The starting design is a 63-residue minibinder that lays its second and third helices and two loops against a HEPN domain-containing protein from Candidatus Desantisbacteria.

Target: MAKKYNSKDLIKYTVAQMKRRRYATAHAFWVFAFENFLEEAYKKVTGSEPDPNLTNREITDLLGRRGYNWRQLKNLNWKRNQIIHNAFINEDESGEFSRLTEELGYVIFNDKKSLKERKEEIDTELALE

Starting binder: MITEEEAKKILKYVEKNEEELKKKGKRLLELLIFKLKQIISPDPDAKQLGKEVVEPSIKIFLN

Predicted complex (target, then binder):
Amino acid sequence: MAKKYNSKDLIKYTVAQMKRRRYATAHAFWVFAFENFLEEAYKKVTGSEPDPNLTNREITDLLGRRGYNWRQLKNLNWKRNQIIHNAFINEDESGEFSRLTEELGYVIFNDKKSLKERKEEIDTELALE
Amino acid sequence: MITEEEAKKILKYVEKNEEELKKKGKRLLELLIFKLKQIISPDPDAKQLGKEVVEPSIKIFLN
Repeated sequence: MAKKYNSKDLIKYTVAQMKRRRYATAHAFWVFAFENFLEEAYKKVTGSEPDPNLTNREITDLLGRRGYNWRQLKNLNWKRNQIIHNAFINEDESGEFSRLTEELGYVIFNDKKSLKERKEEIDTELALE
Repeated sequence: MITEEEAKKILKYVEKNEEELKKKGKRLLELLIFKLKQIISPDPDAKQLGKEVVEPSIKIFLN
């Protein structure tokens, strides 16, 4: 059966695609990582999967009331909306997508690892596996 | 696992019926459309991921 991807795996895959300069694919993995994070966090704080009718805003509002950084989640959700409506970066010359990926990593892993550190960790993991 | 051709047909159907399908959840409909677009894209990694994650979304909207 199909493998279920968690947000931690998907953000690592996002970083891997960025290293390969496949930014359109990296944006897609980024979106899936964010969506799965919201569902995972929602389930963690409520005990249930979110109803299909809940909006991402409603989920982020609830998570903010439960101790997540609401401003950060709102900003990430705004960028997710831009990506879904075809606002992605084929080349990351501005550094915008690098910053978005770094911030999503902070949220998913609850850490402050830089994108550079995360790229290096992926190289180590691939070498060991 | 759906094919690219099946994904194209489903995407056309979903986009044609978007207003009715939104009643089941706008967020998840937007995500379904995005997943189908990955399956149709030229990037083999995006295609594979899209194919692996799309079926639950299809069941919500096309069941």

Binder F34 sits among target A28, V31, F32 and I84, with binder L49 on a neighbouring hydrophobic patch. Around them, binder R27, E30 and D45 form salt bridges. No binder here was made or tested; all structures and binding effects are predictions. Each candidate is built on the current lead, initially this design, and its mutations carry forward only if it takes over.

## Candidate 1

K24E/L31S changes a lysine grazing target P52 and N53 and a leucine resting on target E35. For this pair, predicted binding is much lower. No reliable pose emerges, so lost leucine packing is only a possible cause.

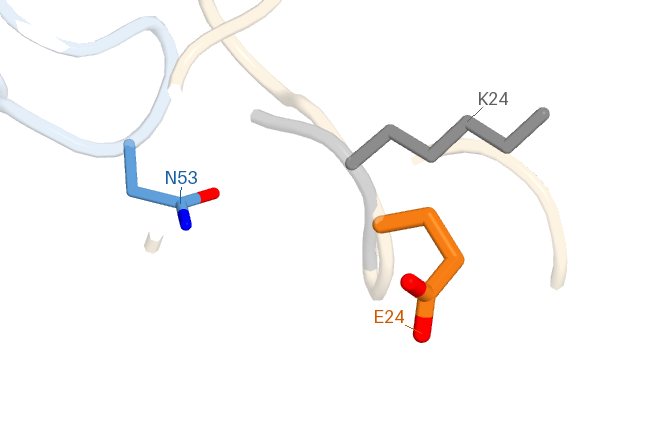
K24E near target N53, overlaid on the earlier pose, with the old side chain gray, the new one orange and target residues blue. Each close-up shows one of several predicted models, with close polar atoms joined by dashes; a bond that most other predictions lack is treated as absent in the text.

## Candidate 2

K24S/F34I/D45E alters the same lysine, the central phenylalanine and an aspartate bonded to target Q17 and R20. At first look, the combination seems to hurt predicted binding. Its placement is uncertain, but branched isoleucine may cover the hydrophobic patch less well than a flat ring.

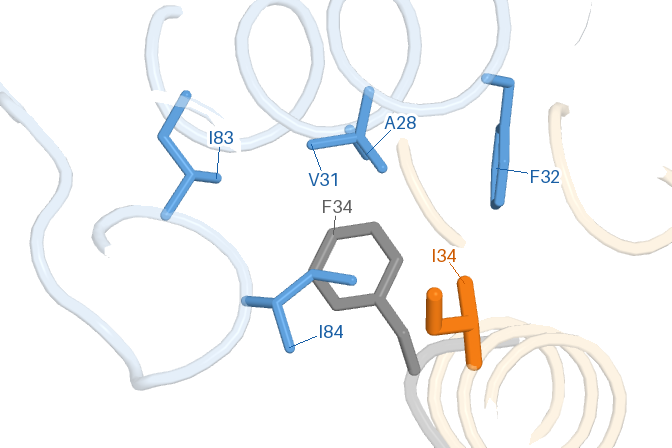
F34I on the earlier pose, with target A28, V31, F32, I83 and I84.

## Candidate 3

G25D/L28K/F34D/V53L replaces F34 and three peripheral residues: G25 skims target P52 and N53, L28 leans on P52, and V53 brushes target Y5 and F32. Compared with the current lead, its modelled binding is judged far worse. No dependable pose results; burying aspartate among hydrophobic groups would plausibly be costly.

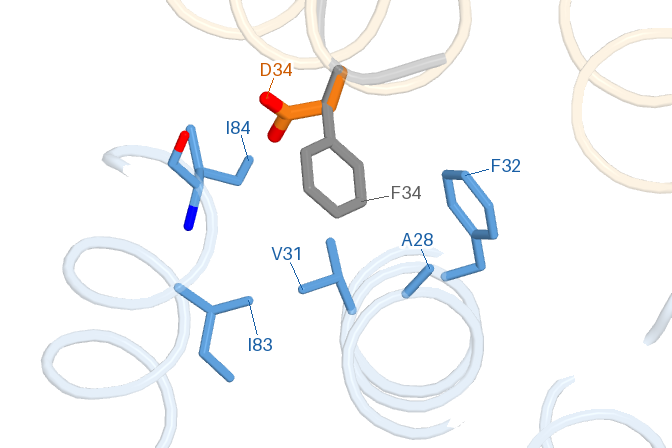
F34D on the earlier pose, with target A28, V31, F32, I83 and I84.

## Candidate 4

V53M/I60F changes that lightly touching valine and an isoleucine with no lasting target contact, both in helix 3. Here predicted binding gets better, and the candidate becomes the lead. M53 packs against target F32, and F60 against target P52. Both larger side chains probably close gaps, though their contributions cannot be separated.

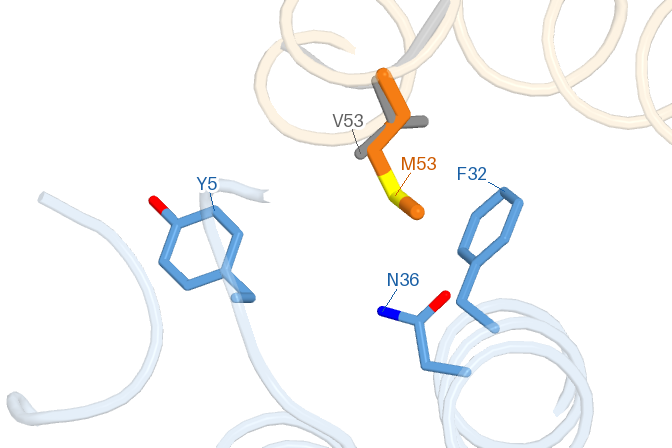
V53M with target Y5, F32 and N36.

## Candidate 5

In R27E/Q38L/S41E, the arginine had paired with target E39, the glutamine lay on target A28 and F32, and the serine made no regular contact. Versus the current lead, this is predicted to be a much weaker binder. L38 and E41 reach target F88, but the salt bridge disappears. Placing an acid near target carboxylates likely outweighs the added packing.

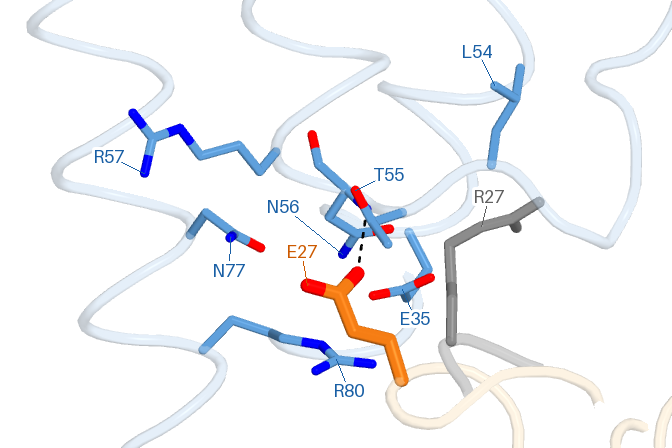
R27E with target E35, T55, N56 and R80.

## Candidate 6

K24F/L49M/E55W replaces the grazing lysine, a leucine on target F29 and F32, and a glutamate without a steady partner. The expected strength of binding shrinks sharply. With no trustworthy pose, the cause remains unclear.

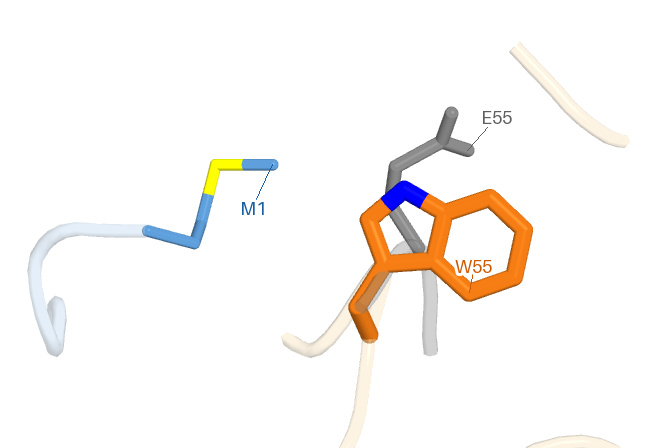
E55W on the earlier pose, near target M1.

## Candidate 7

In L28N/E30D/L32F, L28 had rested on target P52, E30 paired with target R80, and L32 had no stable contact. For this trio, predicted binding is much higher, making it the lead.

N28 hydrogen-bonds to the backbone of target P52 and L54, while the backbones of binder G25 and R27 bond to target N53. D30 keeps the salt bridge here, packs against target I84 and H85, and hydrogen-bonds to H85. Binder F32 still has no partner. Short polar side chains appear to permit a closer fit, even though R27 gives up target E39.

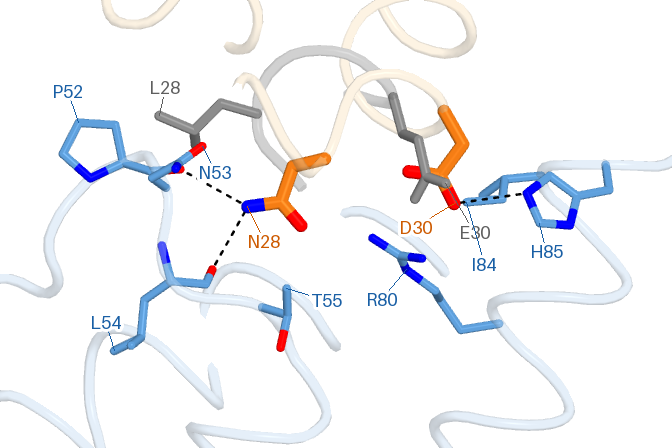
E30D and L28N with target P52, L54, R80, I84 and H85.

## Candidate 8

V14A/E18K/Q48K/K59E changes four residues that lack persistent target contacts. On inspection, the set seems to help predicted binding, and it becomes the lead. Only K48 gains partners, packing on target L128 and bonding to the backbone of target E129, despite the like charge of target K4 nearby. Binder F34 also reaches target I83. These additions may explain the gain, though no mutation is isolated.

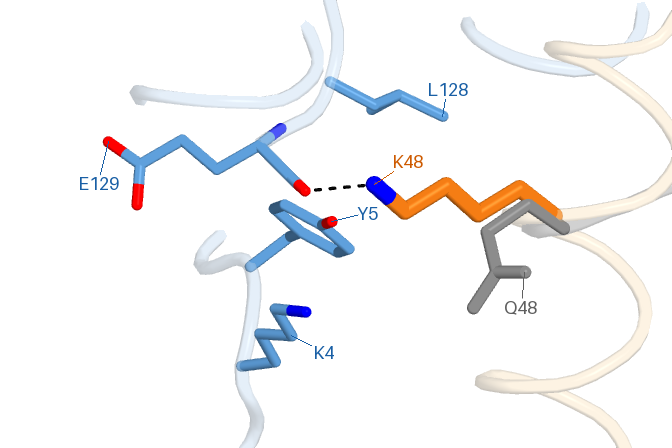
Q48K with target K4, Y5, L128 and E129.

## Candidate 9

K18E/N28L/M53V restores three starting residues. K18 had no target partner, N28 bonded to the target backbone, and M53 lay against target F32 and N36. Set against the current lead, its computed binding is far worse. The pose shifts, V53 trades target N36 for Y5, and the loop's bonds to target N53 vanish. Leucine's side chain cannot supply asparagine's hydrogen bonds, a likely part of the loss.

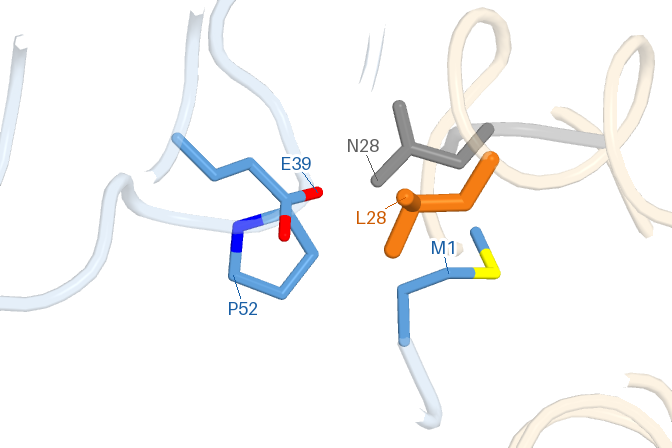
N28L with target M1, E39 and P52, the old binder overlaid on the new pose.

## Candidate 10

G25Y/M53L changes the glycine whose backbone bonds to target N53, along with the methionine on target F32 and N36. Predicted binding gets much worse. L53 retains only F32, and both Y25 and R27 let go of N53. The loop may need glycine's conformational freedom, and leucine may lack methionine's reach.

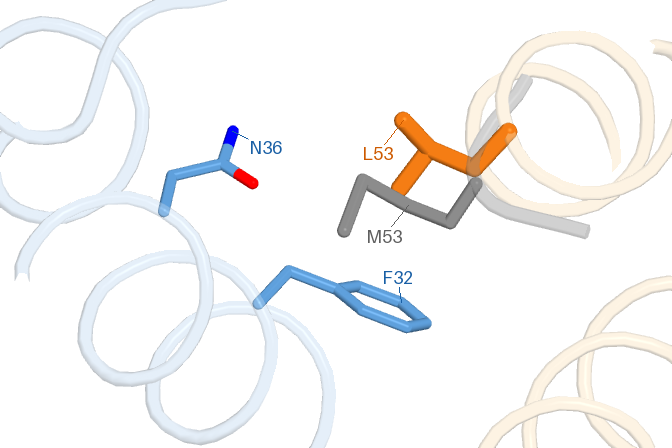
M53L with target F32 and N36.

## Candidate 11

D30E/Q38L/L49F/M53I alters D30 at target I84 and H85, Q38 at target A28 and F32, L49 at target Y5, L10, F29 and F32, and M53 at F32 and N36. Against the current lead, this is probably a far weaker binder in the prediction. The pose moves: E30 exchanges its partners for target R80, I53 misses N36, and F49 adds no new partner. Longer or bulkier side chains may disturb the fit.

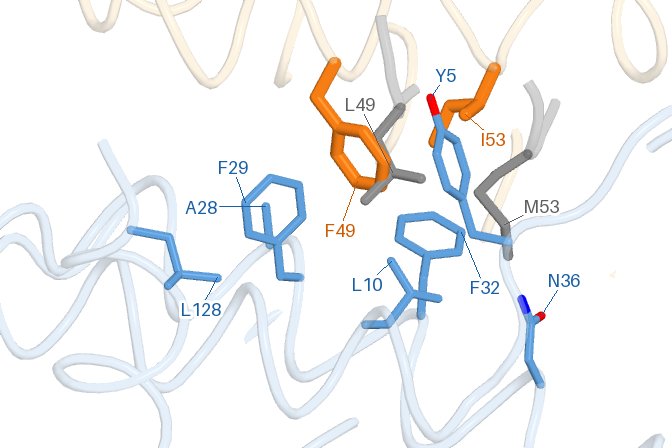
L49F and M53I with target Y5, L10, F29, F32 and N36.

## Candidate 12

In K26R/R27M/K48D/F60Y, K26 had brushed target N53, R27 engaged target N53, T55 and E58, K48 held the target's C-terminus, and F60 covered target P52 and N53. Modelled binding strength shrinks greatly. M27 makes no lasting contact, D48 leaves the terminus, Y60 keeps only P52, and N28 loses its bonds. Removing the arginine probably helps unseat the loop.

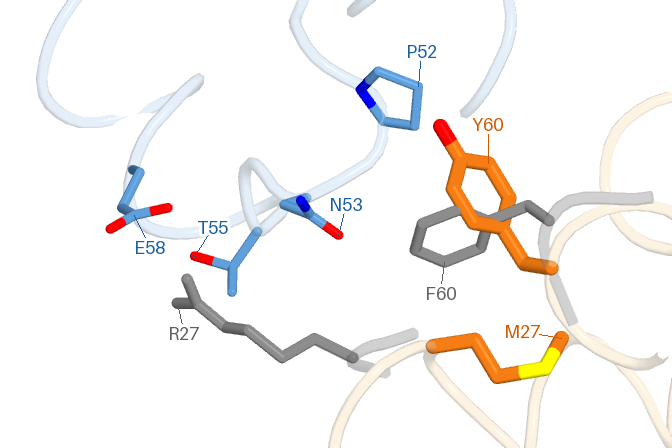
R27M and F60Y with target P52, N53, T55 and E58.

## Candidate 13

D43Y/M53S replaces an aspartate bonded to target R22 and T25, plus the packing methionine. For this pair, expected binding is much lower. Y43 merely rests on target A24, S53 scarcely reaches target F32, and binder D45 loses target R20. Both charge pairing and hydrophobic cover seem to suffer.

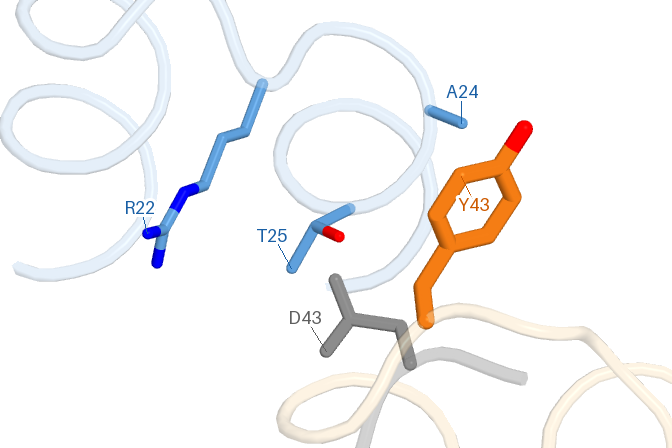
D43Y with target R22, A24 and T25.

## Candidate 14

R27K/F34A/D43Q/L49Y changes the arginine paired with target E58, the aspartate paired with target R22, and the two residues on the hydrophobic patches. A first reading suggests severe harm to predicted binding. In a shifted pose, both salt bridges are gone, A34 touches only target F32, and Y49 loses target L10 and F32. Alanine is presumably too small, and lysine may not reproduce arginine's contacts.

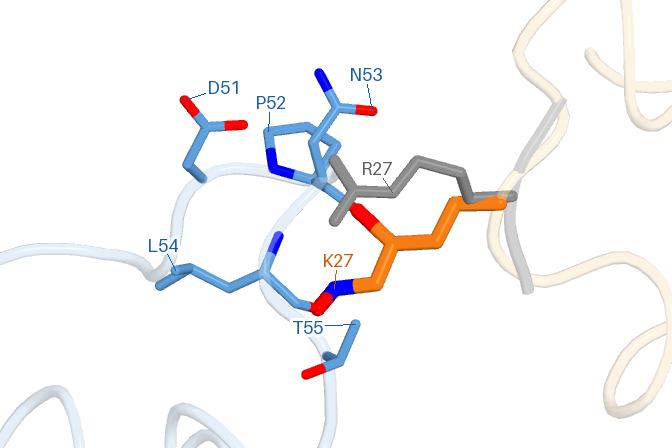
R27K with target P52, N53 and T55, the old binder overlaid on the new pose.

## Candidate 15

N28L/D30E reverts the residues bonded to the target's P52 and L54 backbone and to its H85. Weighed against the current lead, predicted binding is judged far worse. L28 simply packs on P52, E30 pairs with target R80, and the loop's bonds to target N53 disappear. Since binder F32 remains, candidate 7's gain probably depends on N28, D30 or both.

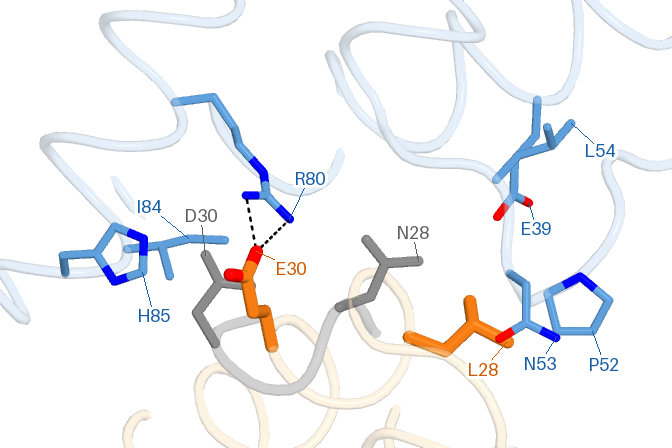
D30E and N28L with target P52, N53, L54, R80 and H85.

## Candidate 16

R27G/F34H replaces the arginine on target N53, T55 and E58 and the phenylalanine on the central patch. This time, computed binding gets much worse. G27 hardly meets the target, while H34 retains every partner except target I83. The missing arginine and the more polar ring could each contribute.

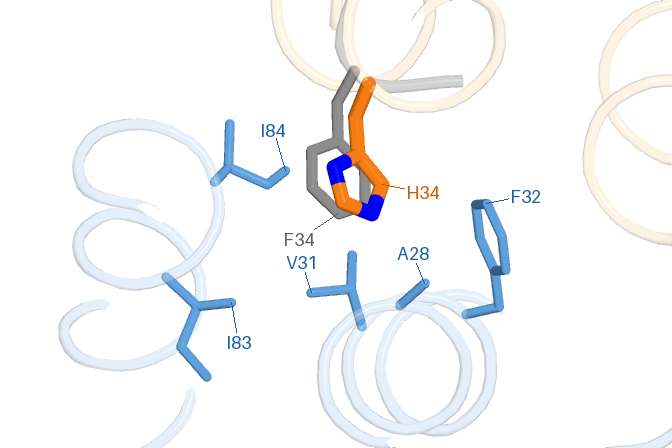
F34H with target A28, V31, F32, I83 and I84.

## Candidate 17

D30H/F34E/E52L/F60Y changes D30 at target H85, the central F34, E52 paired with target K4, and F60 on target P52 and N53. Versus the current lead, it is expected to bind far more weakly. The pose is unresolved, although glutamate would be poorly suited to the hydrophobic patch.

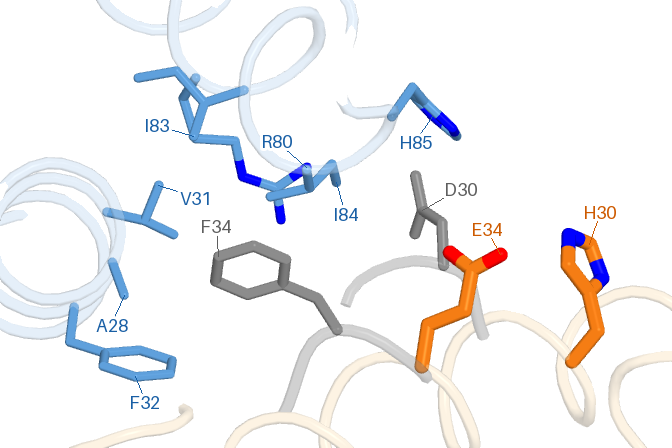
F34E and D30H on the earlier pose, with target V31, F32, R80, I84 and H85.

## Candidate 18

F34M/K48G/L49V/F60K replaces three hydrophobic packing residues and the lysine at the target's C-terminus. Predicted binding strength falls steeply. No convincing pose is found; weakening several packing sites together is a plausible cause.

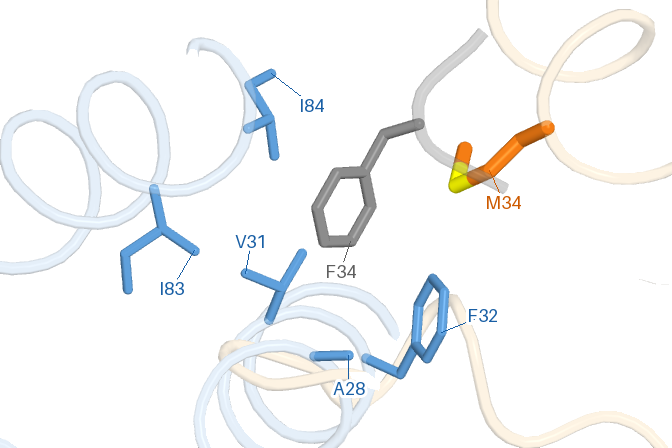
F34M on the earlier pose, with target A28, V31, F32, I83 and I84.

## What the target favors

The best design is candidate 8, which carries V53M/I60F, L28N/E30D/L32F and V14A/E18K/Q48K/K59E. It has a confidently modelled interface and is predicted to bind far better than the start.

Final binder: MITEEEAKKILKYAEKNKEELKKKGKRNLDLFIFKLKQIISPDPDAKKLGKEMVEPSIEFFLN

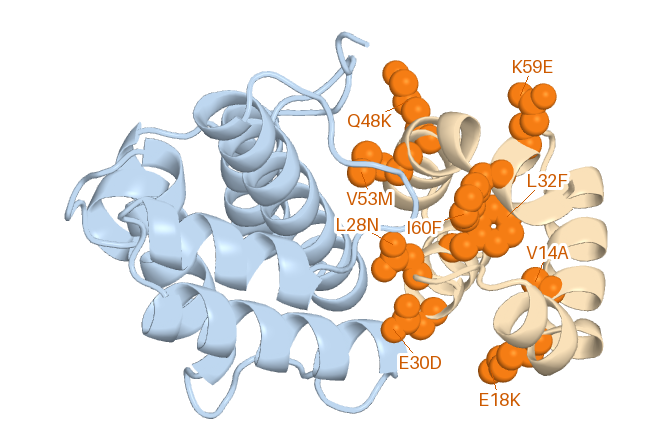
The final complex, with the target pale blue, the binder pale orange and side chains differing from the start as orange spheres.

The predictions favor hydrophobic cover around target F32: phenylalanine at binder position 34, leucine at 49 and long, flexible methionine at 53. Another phenylalanine, at 60, suits target P52 and N53.

The target's P52 to L54 loop favors hydrogen bonding from binder G25, R27 and N28, with the arginine also reaching target E58. A short aspartate at 30 suits target H85. At the edges, binder acids at 43, 45 and 52 meet target R22, R20 and K4, and lysine at 48 reaches the C-terminus.

The predictions argue against small or polar residues at 34, shorter side chains at 53, replacing G25 or R27, and restoring leucine at 28 with glutamate at 30. Because every candidate combines mutations, these preferences are better supported as a pattern than at any single position.